# Substitutions in a nanobody against the 13 kDa ribonucleoprotein-associated protein

The target is the 13 kDa ribonucleoprotein-associated protein of Eremothecium gossypii.

Target sequence: MSSTPNPKAFPLADAALTQQILDVVQQASNMRQLKKGANEATKTLNRGISEFIIMAADCEPIEILLHLPLLCEDKNVPYVFVPSRVALGRACGVSRPVIAASITTNDASAIKSQIYAVKDKIETLLI

Starting nanobody, numbered sequentially along the chain: QVQLVESGGGLVRPGGSLRLSCAASGSSVKIFALGWYRQAPGKQRELVARILGERRRNYADSVKGRFTISRDNAKNAVYLQMNSLKPEDTAVYYCNAESGDYGYEEYWGQGTQVTVSS

Folding the sequences together gives this model.
Amino acid sequence: MSSTPNPKAFPLADAALTQQILDVVQQASNMRQLKKGANEATKTLNRGISEFIIMAADCEPIEILLHLPLLCEDKNVPYVFVPSRVALGRACGVSRPVIAASITTNDASAIKSQIYAVKDKIETLLI
Amino acid sequence: QVQLVESGGGLVRPGGSLRLSCAASGSSVKIFALGWYRQAPGKQRELVARILGERRRNYADSVKGRFTISRDNAKNAVYLQMNSLKPEDTAVYYCNAESGDYGYEEYWGQGTQVTVSS
Repeated sequence: MSSTPNPKAFPLADAALTQQILDVVQQASNMRQLKKGANEATKTLNRGISEFIIMAADCEPIEILLHLPLLCEDKNVPYVFVPSRVALGRACGVSRPVIAASITTNDASAIKSQIYAVKDKIETLLI
Repeated sequence: QVQLVESGGGLVRPGGSLRLSCAASGSSVKIFALGWYRQAPGKQRELVARILGERRRNYADSVKGRFTISRDNAKNAVYLQMNSLKPEDTAVYYCNAESGDYGYEEYWGQGTQVTVSS
């Protein structure tokens, strides 16, 4: 059990925003607009198809994720940490923990407005 | 590799001010984040302030409103302005740099002592 999140797991979503993020992640998974895993998230950033990146603050060791915030800054992609990799895994539709996920771009998506609402909230945390 | 050299530490009375400086030299890797951590004897190293990119600043609660982090990208330097110093701020202060050019890499300075005492 981790007692305190690593300070580099910044920004960390509060409980209300975490639930909103996880809801959008679940919907994106159902719409096939989700890539799971740190390597897949990296690929979406390099290809320019990521709307935002979600990471788990309880990842051990956290260093396996820390290139993602830096890459997101380089690519101007919003990013956020949620507290639990188990909860992120459930939202992704798998029975295993997920330490990182990417919501991918689709201009015709039925959930586009929900994705953008979450992006706006994340961007206020990055100011 | 990247080398970090801190300066500006010293002895100061409570209520006083110090400005820490850290210059990065060596490799031409892009430095995305710069920060200051501190470690008092017998305690774990803790974040004081971190600047990611040019504007995203994260401060420990204990220093908000008293400490200000800034960076000068032309000099590859980071600064920590410490005002209203308290005895609890006594620690070795370490400069930290983060790079992502070849995967995540982290660099640490050797530290500079700050002592706040009558």

All structures and binding effects described here are computer predictions, not measurements.

## N96->H, E98->F and Y104->F

The first candidate alters the nanobody's CDR3 around the target's K8. N96 grazes this lysine, E98 rests against it, and Y104 hydrogen-bonds to it while touching the target's L66 and L70.

The candidate ranks far below the starting design, which remains the incumbent. The model cannot place it reliably on the target. Replacing an acidic neighbor of K8 with a bulky ring may be costly, but the three effects cannot be separated.

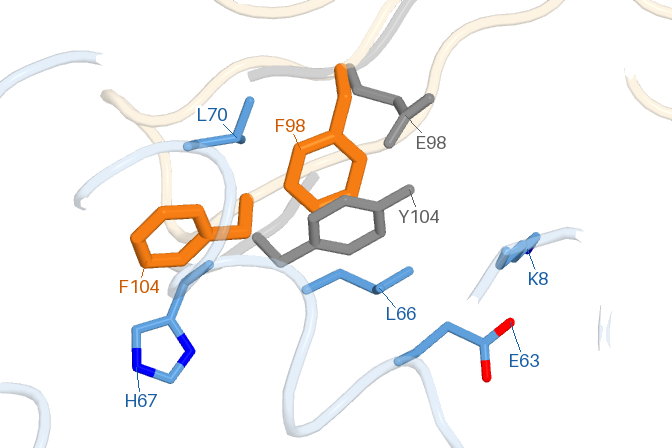
Close-up of Y104->F and E98->F with target K8, L66 and L70, showing old side chains in gray, new ones in orange and target residues in blue. The close-ups each come from a single predicted structure, whose polar contacts are dashed; some don't hold up in repeat predictions, and the text doesn't count them.

## F32->M and N58->R

In CDR1, F32 lies against the target's L70 and D74. In CDR2, N58 touches target F10.

Predicted binding is essentially unchanged, so the incumbent stays. M32 keeps the phenylalanine's partners, and R58 adds a hydrogen bond to the backbone of target P7. Around target K8, the nanobody's N96 gains a hydrogen bond while R50 loses contact, so gains and losses may cancel.

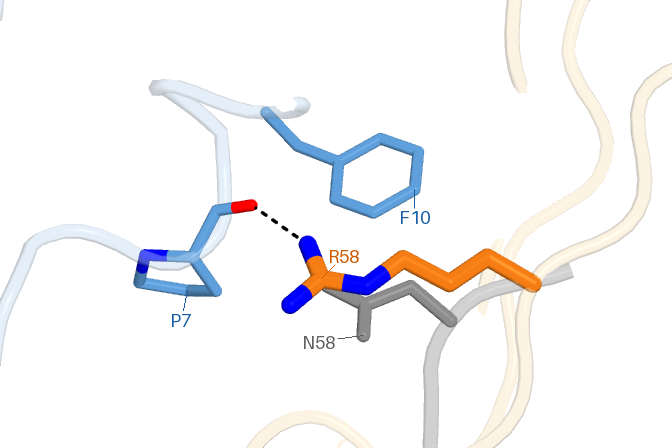
Close-up of N58->R with target P7 and F10.

## R57->F and Y104->R

R57 in CDR2 only brushes the target's F10. Y104 bridges target K8 and the helical leucines L66 and L70.

This pair is predicted to impair binding severely, yields no dependable complex and is discarded. An arginine at 104 would bring positive charge next to a lysine and suit the leucines poorly, a plausible explanation, although F57 may contribute.

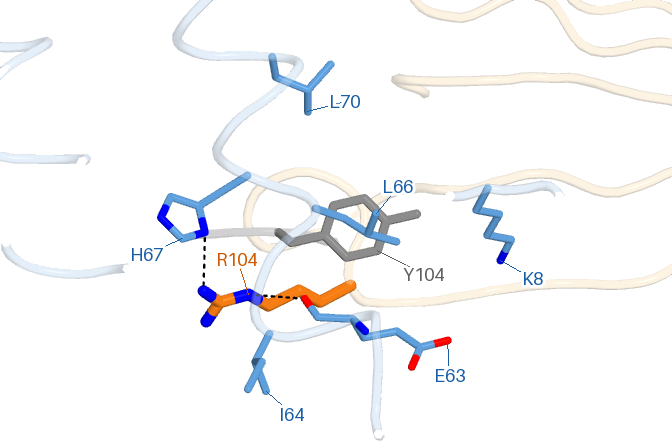
Close-up of Y104->R with target K8, L66 and L70.

## L52->R and Y104->F

L52 in CDR2 contacts the target's E73 and Y79. Y104 uses its hydroxyl to hydrogen-bond with target K8.

The candidate outperforms the starting design in silico and becomes the incumbent. R52 hydrogen-bonds to the target backbone at K8 and F10 and to Y79, while lying along P69, L70 and E73. Arginine's length and hydrogen-bond donors probably let it link the target's N-terminal loop to the neighboring helix and strand, as leucine cannot.

F104 gives up the hydrogen bond but nestles against target K8, E63 and L66, and the framework's Y37 now bonds to K8. The nanobody's R50 and E98 no longer press against that lysine, though R50 keeps its like charge nearby and bonds to the P7 backbone. The gain belongs to the pair, but it shows that the hydroxyl at 104 is dispensable here.

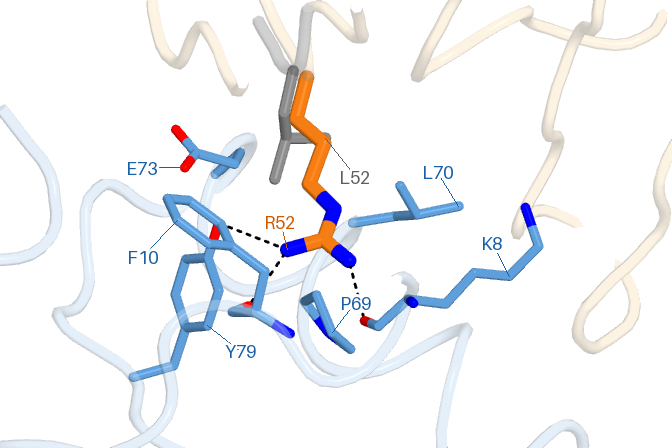
Close-up of L52->R with target K8, F10, P69, E73 and Y79.

## F32->M and N58->Q

The incumbent's F32 still touches target L70 and D74, and its N58 still touches F10.

These substitutions are predicted to boost binding greatly, and both are carried forward. M32 contacts L70 but not D74. Q58 keeps F10 and hydrogen-bonds to the P7 backbone, and the nanobody's R50 settles against K8 again.

Flexible methionine suits a leucine surface, and glutamine reaches farther than asparagine without adding charge near K8. Methionine with R58 was neutral earlier, but positions 52 and 104 have also changed since then, so glutamine cannot take sole credit.

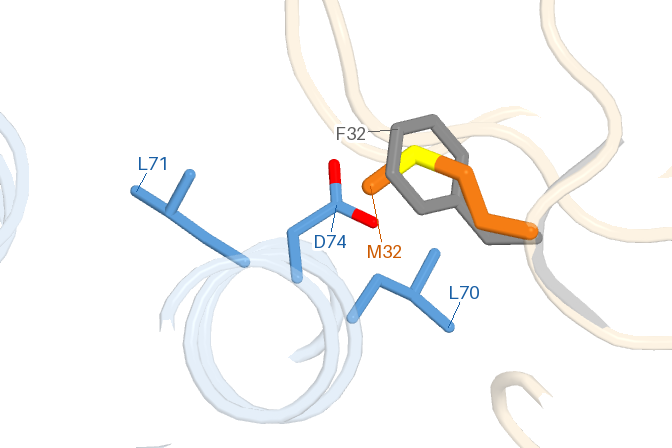
Close-up of F32->M with target L70, L71 and D74.

## S28->T, K30->R and E105->Q

K30 in CDR1 forms a salt bridge with the target's D74. Neither S28 in CDR1 nor E105 in CDR3 has a stable target contact.

The candidate ranks higher and takes over as the incumbent. R30 preserves the salt bridge, while T28 and Q105 still lack steady partners. Arginine may pair more favorably with the carboxylate, but the contacts do not explain the gain.

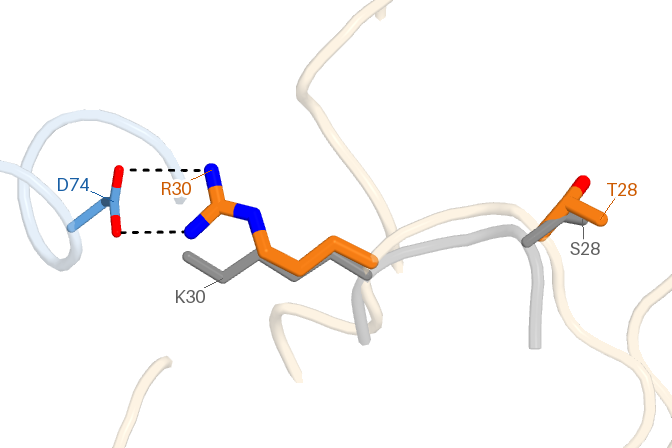
Close-up of K30->R and S28->T with target D74.

## R30->I, R52->S and E106->N

R30 and CDR3's E106 form salt bridges with target D74 and K8, respectively. R52 hydrogen-bonds to the target's loop backbone and Y79.

The candidate underperforms badly in silico, with no trustworthy docked structure, and is dropped. Neither isoleucine nor asparagine can form a salt bridge, and serine is probably too short to span the arginine's partners. Any of these losses could matter.

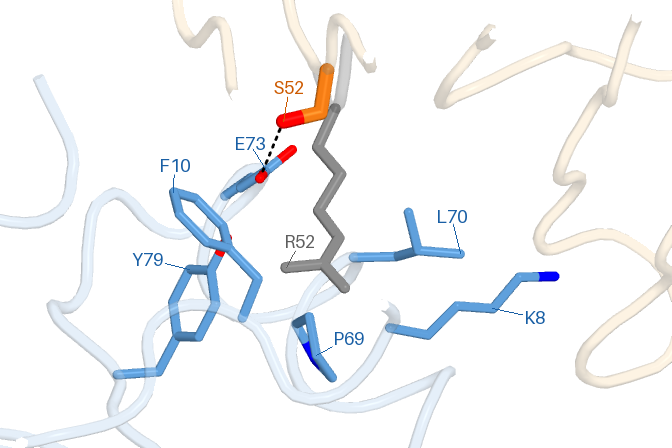
Close-up of R52->S with target K8, F10, P69 and Y79.

## R55->L and R56->I

In CDR2, R55 hydrogen-bonds to the target's N76. R56 lies against target E73 and L126, forming a salt bridge with the former and a hydrogen bond to the latter's backbone.

Predicted binding falls sharply, leaving the incumbent in place. L55 merely skims target I127, and I56 touches E73 and L126 without either polar bond. The nanobody's R50 and R52 also lose their bonds to the P7 and K8 backbone. Nonpolar contact seems a poor replacement for these arginines, whose removal may unsettle the rest of CDR2.

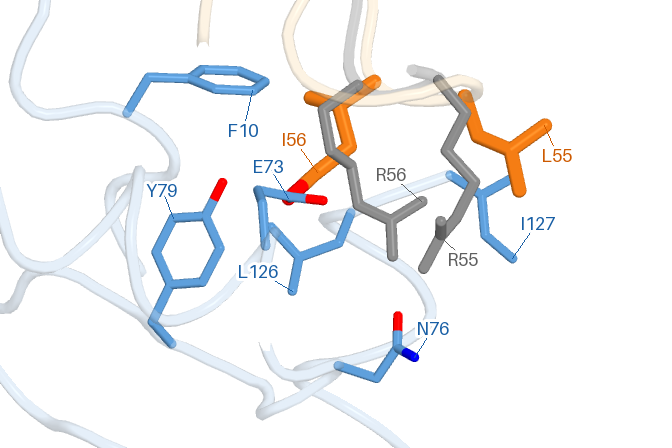
Close-up of R56->I and R55->L with target E73, N76, L126 and I127.

## R30->Y, R50->Y and R56->L

R30 and R56 pair with the target's acidic D74 and E73. R50 bonds to the backbone of target P7 and sits against the positively charged K8.

The candidate ranks much lower and is set aside. Y30 finds no lasting partner, Y50 touches K8 and F10, and L56 touches F10 and L126. Although the like-charge pairing with K8 is gone, that relief and a few new contacts elsewhere apparently cannot offset the lost salt bridges and backbone hydrogen bonds.

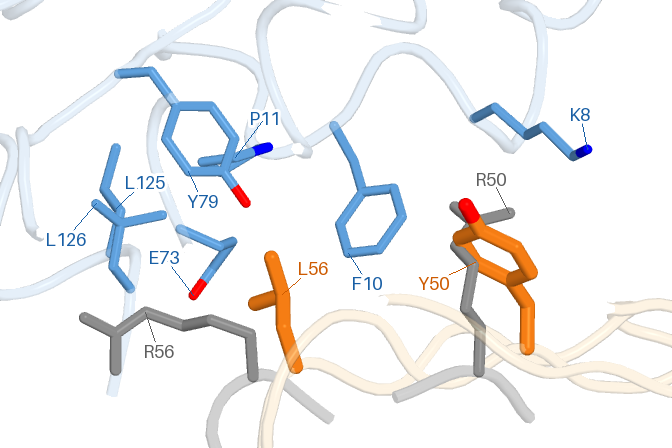
Close-up of R56->L and R50->Y with target K8, F10, E73 and L126.

## R30->K, M32->L and R52->L

Here positions 30 and 52 return to their starting residues. R30 pairs with target D74, M32 covers L70 and L71, and R52 bonds to the loop backbone and Y79.

The combination is predicted to diminish binding greatly and is not kept. K30 retains the salt bridge, but L32 reaches only L70, and L52 touches F10 and E73 without hydrogen bonding. The nanobody's R50 and R56 lose their backbone bonds too, although N96 and E98 gain contacts with K8. Losing R52 is the likeliest cause, though it is not isolated.

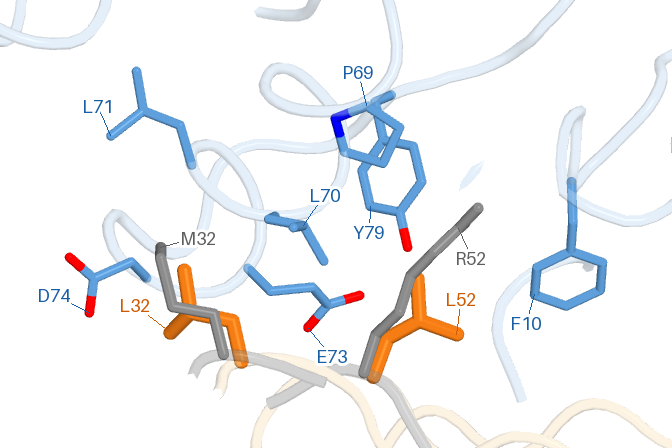
Close-up of R52->L and M32->L with target F10, L70, L71, E73 and Y79.

## R50->G and R52->Y

Both CDR2 arginines hydrogen-bond to the backbone of the target's N-terminal loop, R50 at P7 and R52 at K8 and F10.

The incumbent holds, as this candidate ranks far lower. G50 makes no steady contact, and Y52 touches only target E73. The nanobody's R56 trades its L126 backbone bond for one to Y79, and framework L47 loses P7. The grip on the loop appears to loosen, and tyrosine's bulk does not reproduce arginine's bonds.

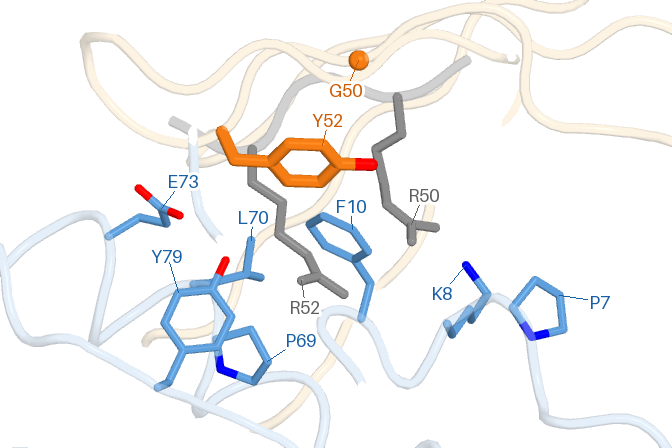
Close-up of R52->Y and R50->G with target P7, K8, F10, E73 and Y79.

## R57->K, G100->D and E106->M

R57 lightly touches target F10, G100 in CDR3 skims the helix at H67, L70 and L71, and E106 pairs with K8.

The candidate fares far worse in silico and is rejected. K57 remains marginal, D100 meets H67, and M106 has no stable partner. The nanobody also loses Y37's bond to K8, R50's bond to P7 and M32's contact with L71. Removing the lysine's countercharge is a likely cost, and aspartate may crowd a largely nonpolar surface.

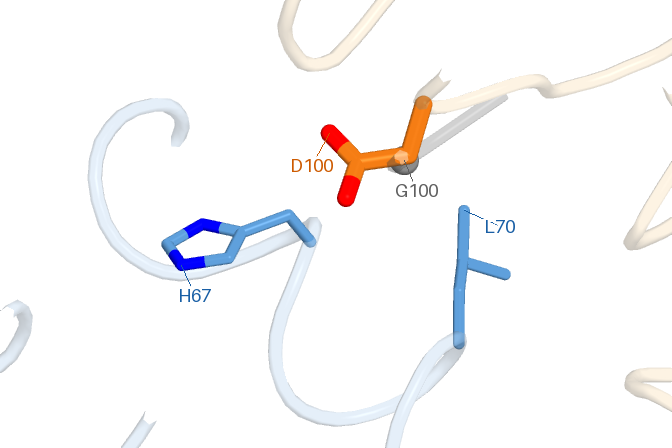
Close-up of G100->D with target H67 and L70.

## R52->Y, G100->P and F104->L

R52 links the target's loop to P69 and Y79. G100 lies close to the target helix, where F104 covers E63, L66 and L70.

Modelled binding deteriorates steeply, no credible complex emerges, and the incumbent stays. Tyrosine already failed to replace R52's hydrogen bonds in another candidate. Proline may additionally distort CDR3, and leucine offers less surface than phenylalanine.

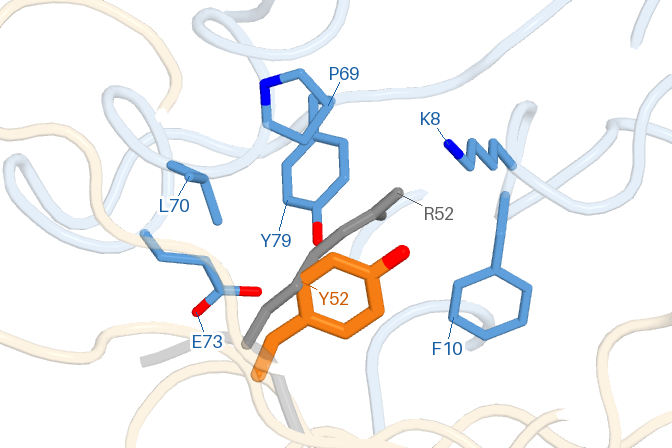
Close-up of R52->Y with target K8, F10, P69 and Y79.

## R55->M, R56->Y and R57->I

Of these consecutive CDR2 arginines, R55 bonds to target N76, R56 engages E73 and L126, and R57 just reaches F10.

The substitutions are predicted to impair binding heavily, and none is retained. M55 and I57 lack steady contacts, while Y56 touches E73 and L126 without polar bonds. The nanobody's R52 picks up a salt bridge with E73 but loses its K8 backbone bond, and R50 loses its bond to P7. Again, the polar contacts across CDR2 appear interdependent.

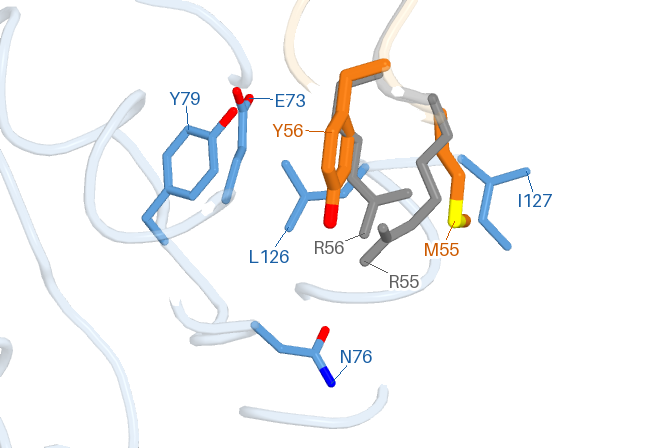
Close-up of R56->Y and R55->M with target E73, N76 and L126.

## R30->H and F104->T

R30 supplies the salt bridge to target D74, and F104 rests on the helix at E63, L66 and L70.

This candidate ranks well below the incumbent by a large margin, and its position on the target is unresolved. Histidine is shorter than arginine and usually uncharged, while threonine would cover little of the leucine surface. Either could explain the decline.

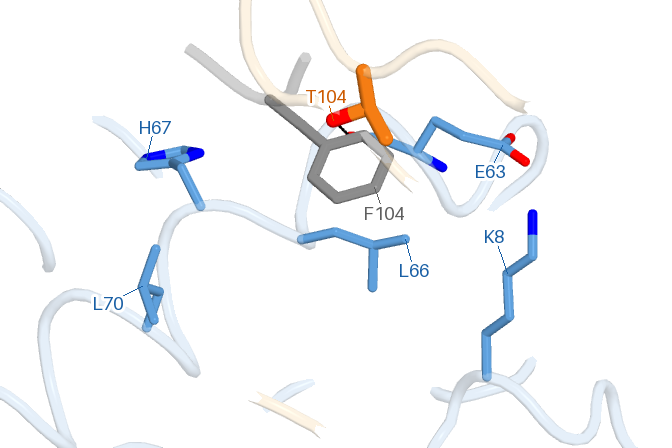
Close-up of F104->T with target E63, L66 and L70.

## The resulting design and what the target favors

The best design carries S28->T, K30->R, F32->M, L52->R, N58->Q, Y104->F and E105->Q. It ranks far above the starting nanobody, and its interface is predicted with confidence.

Final sequence: QVQLVESGGGLVRPGGSLRLSCAASGSTVRIMALGWYRQAPGKQRELVARIRGERRRQYADSVKGRFTISRDNAKNAVYLQMNSLKPEDTAVYYCNAESGDYGFQEYWGQGTQVTVSS

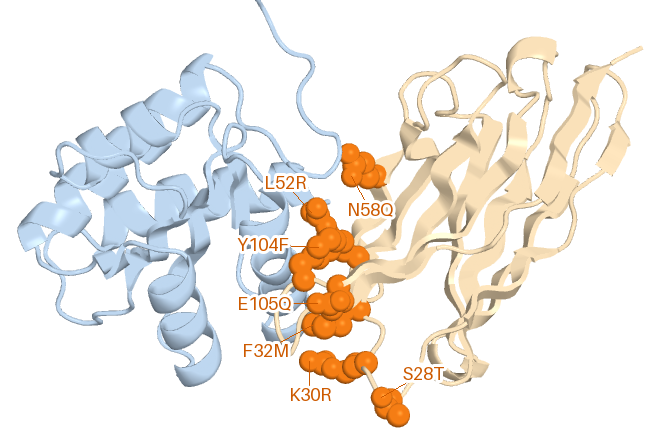
The final complex, with the target in pale blue, the nanobody in pale orange and side chains that differ from the start as orange spheres.

The predictions favor long hydrogen-bond donors in CDR2. The nanobody's R52 ties the target backbone at K8 and F10 to Y79, while R50 and Q58 bond to the P7 backbone. R55 reaches target N76, and R56 engages both E73 and the L126 backbone.

They also favor complementary charge. Arginine or lysine at nanobody position 30 meets target D74, with arginine present in the best design. Target K8 pairs with the nanobody's E98 and E106 and hydrogen-bonds to Y37. Nonpolar side chains complete the interface: M32 on target L70 and L71, an aromatic ring at 104 on L66 and L70, and L47 on P7.

The changes to avoid, according to these predictions, are replacing the bonding arginines with hydrophobic or small residues, removing the acids beside target K8, placing a small or charged residue at 104, and putting aspartate or proline in place of G100. Because every candidate combines substitutions, these preferences are inferred from recurring patterns rather than established one position at a time.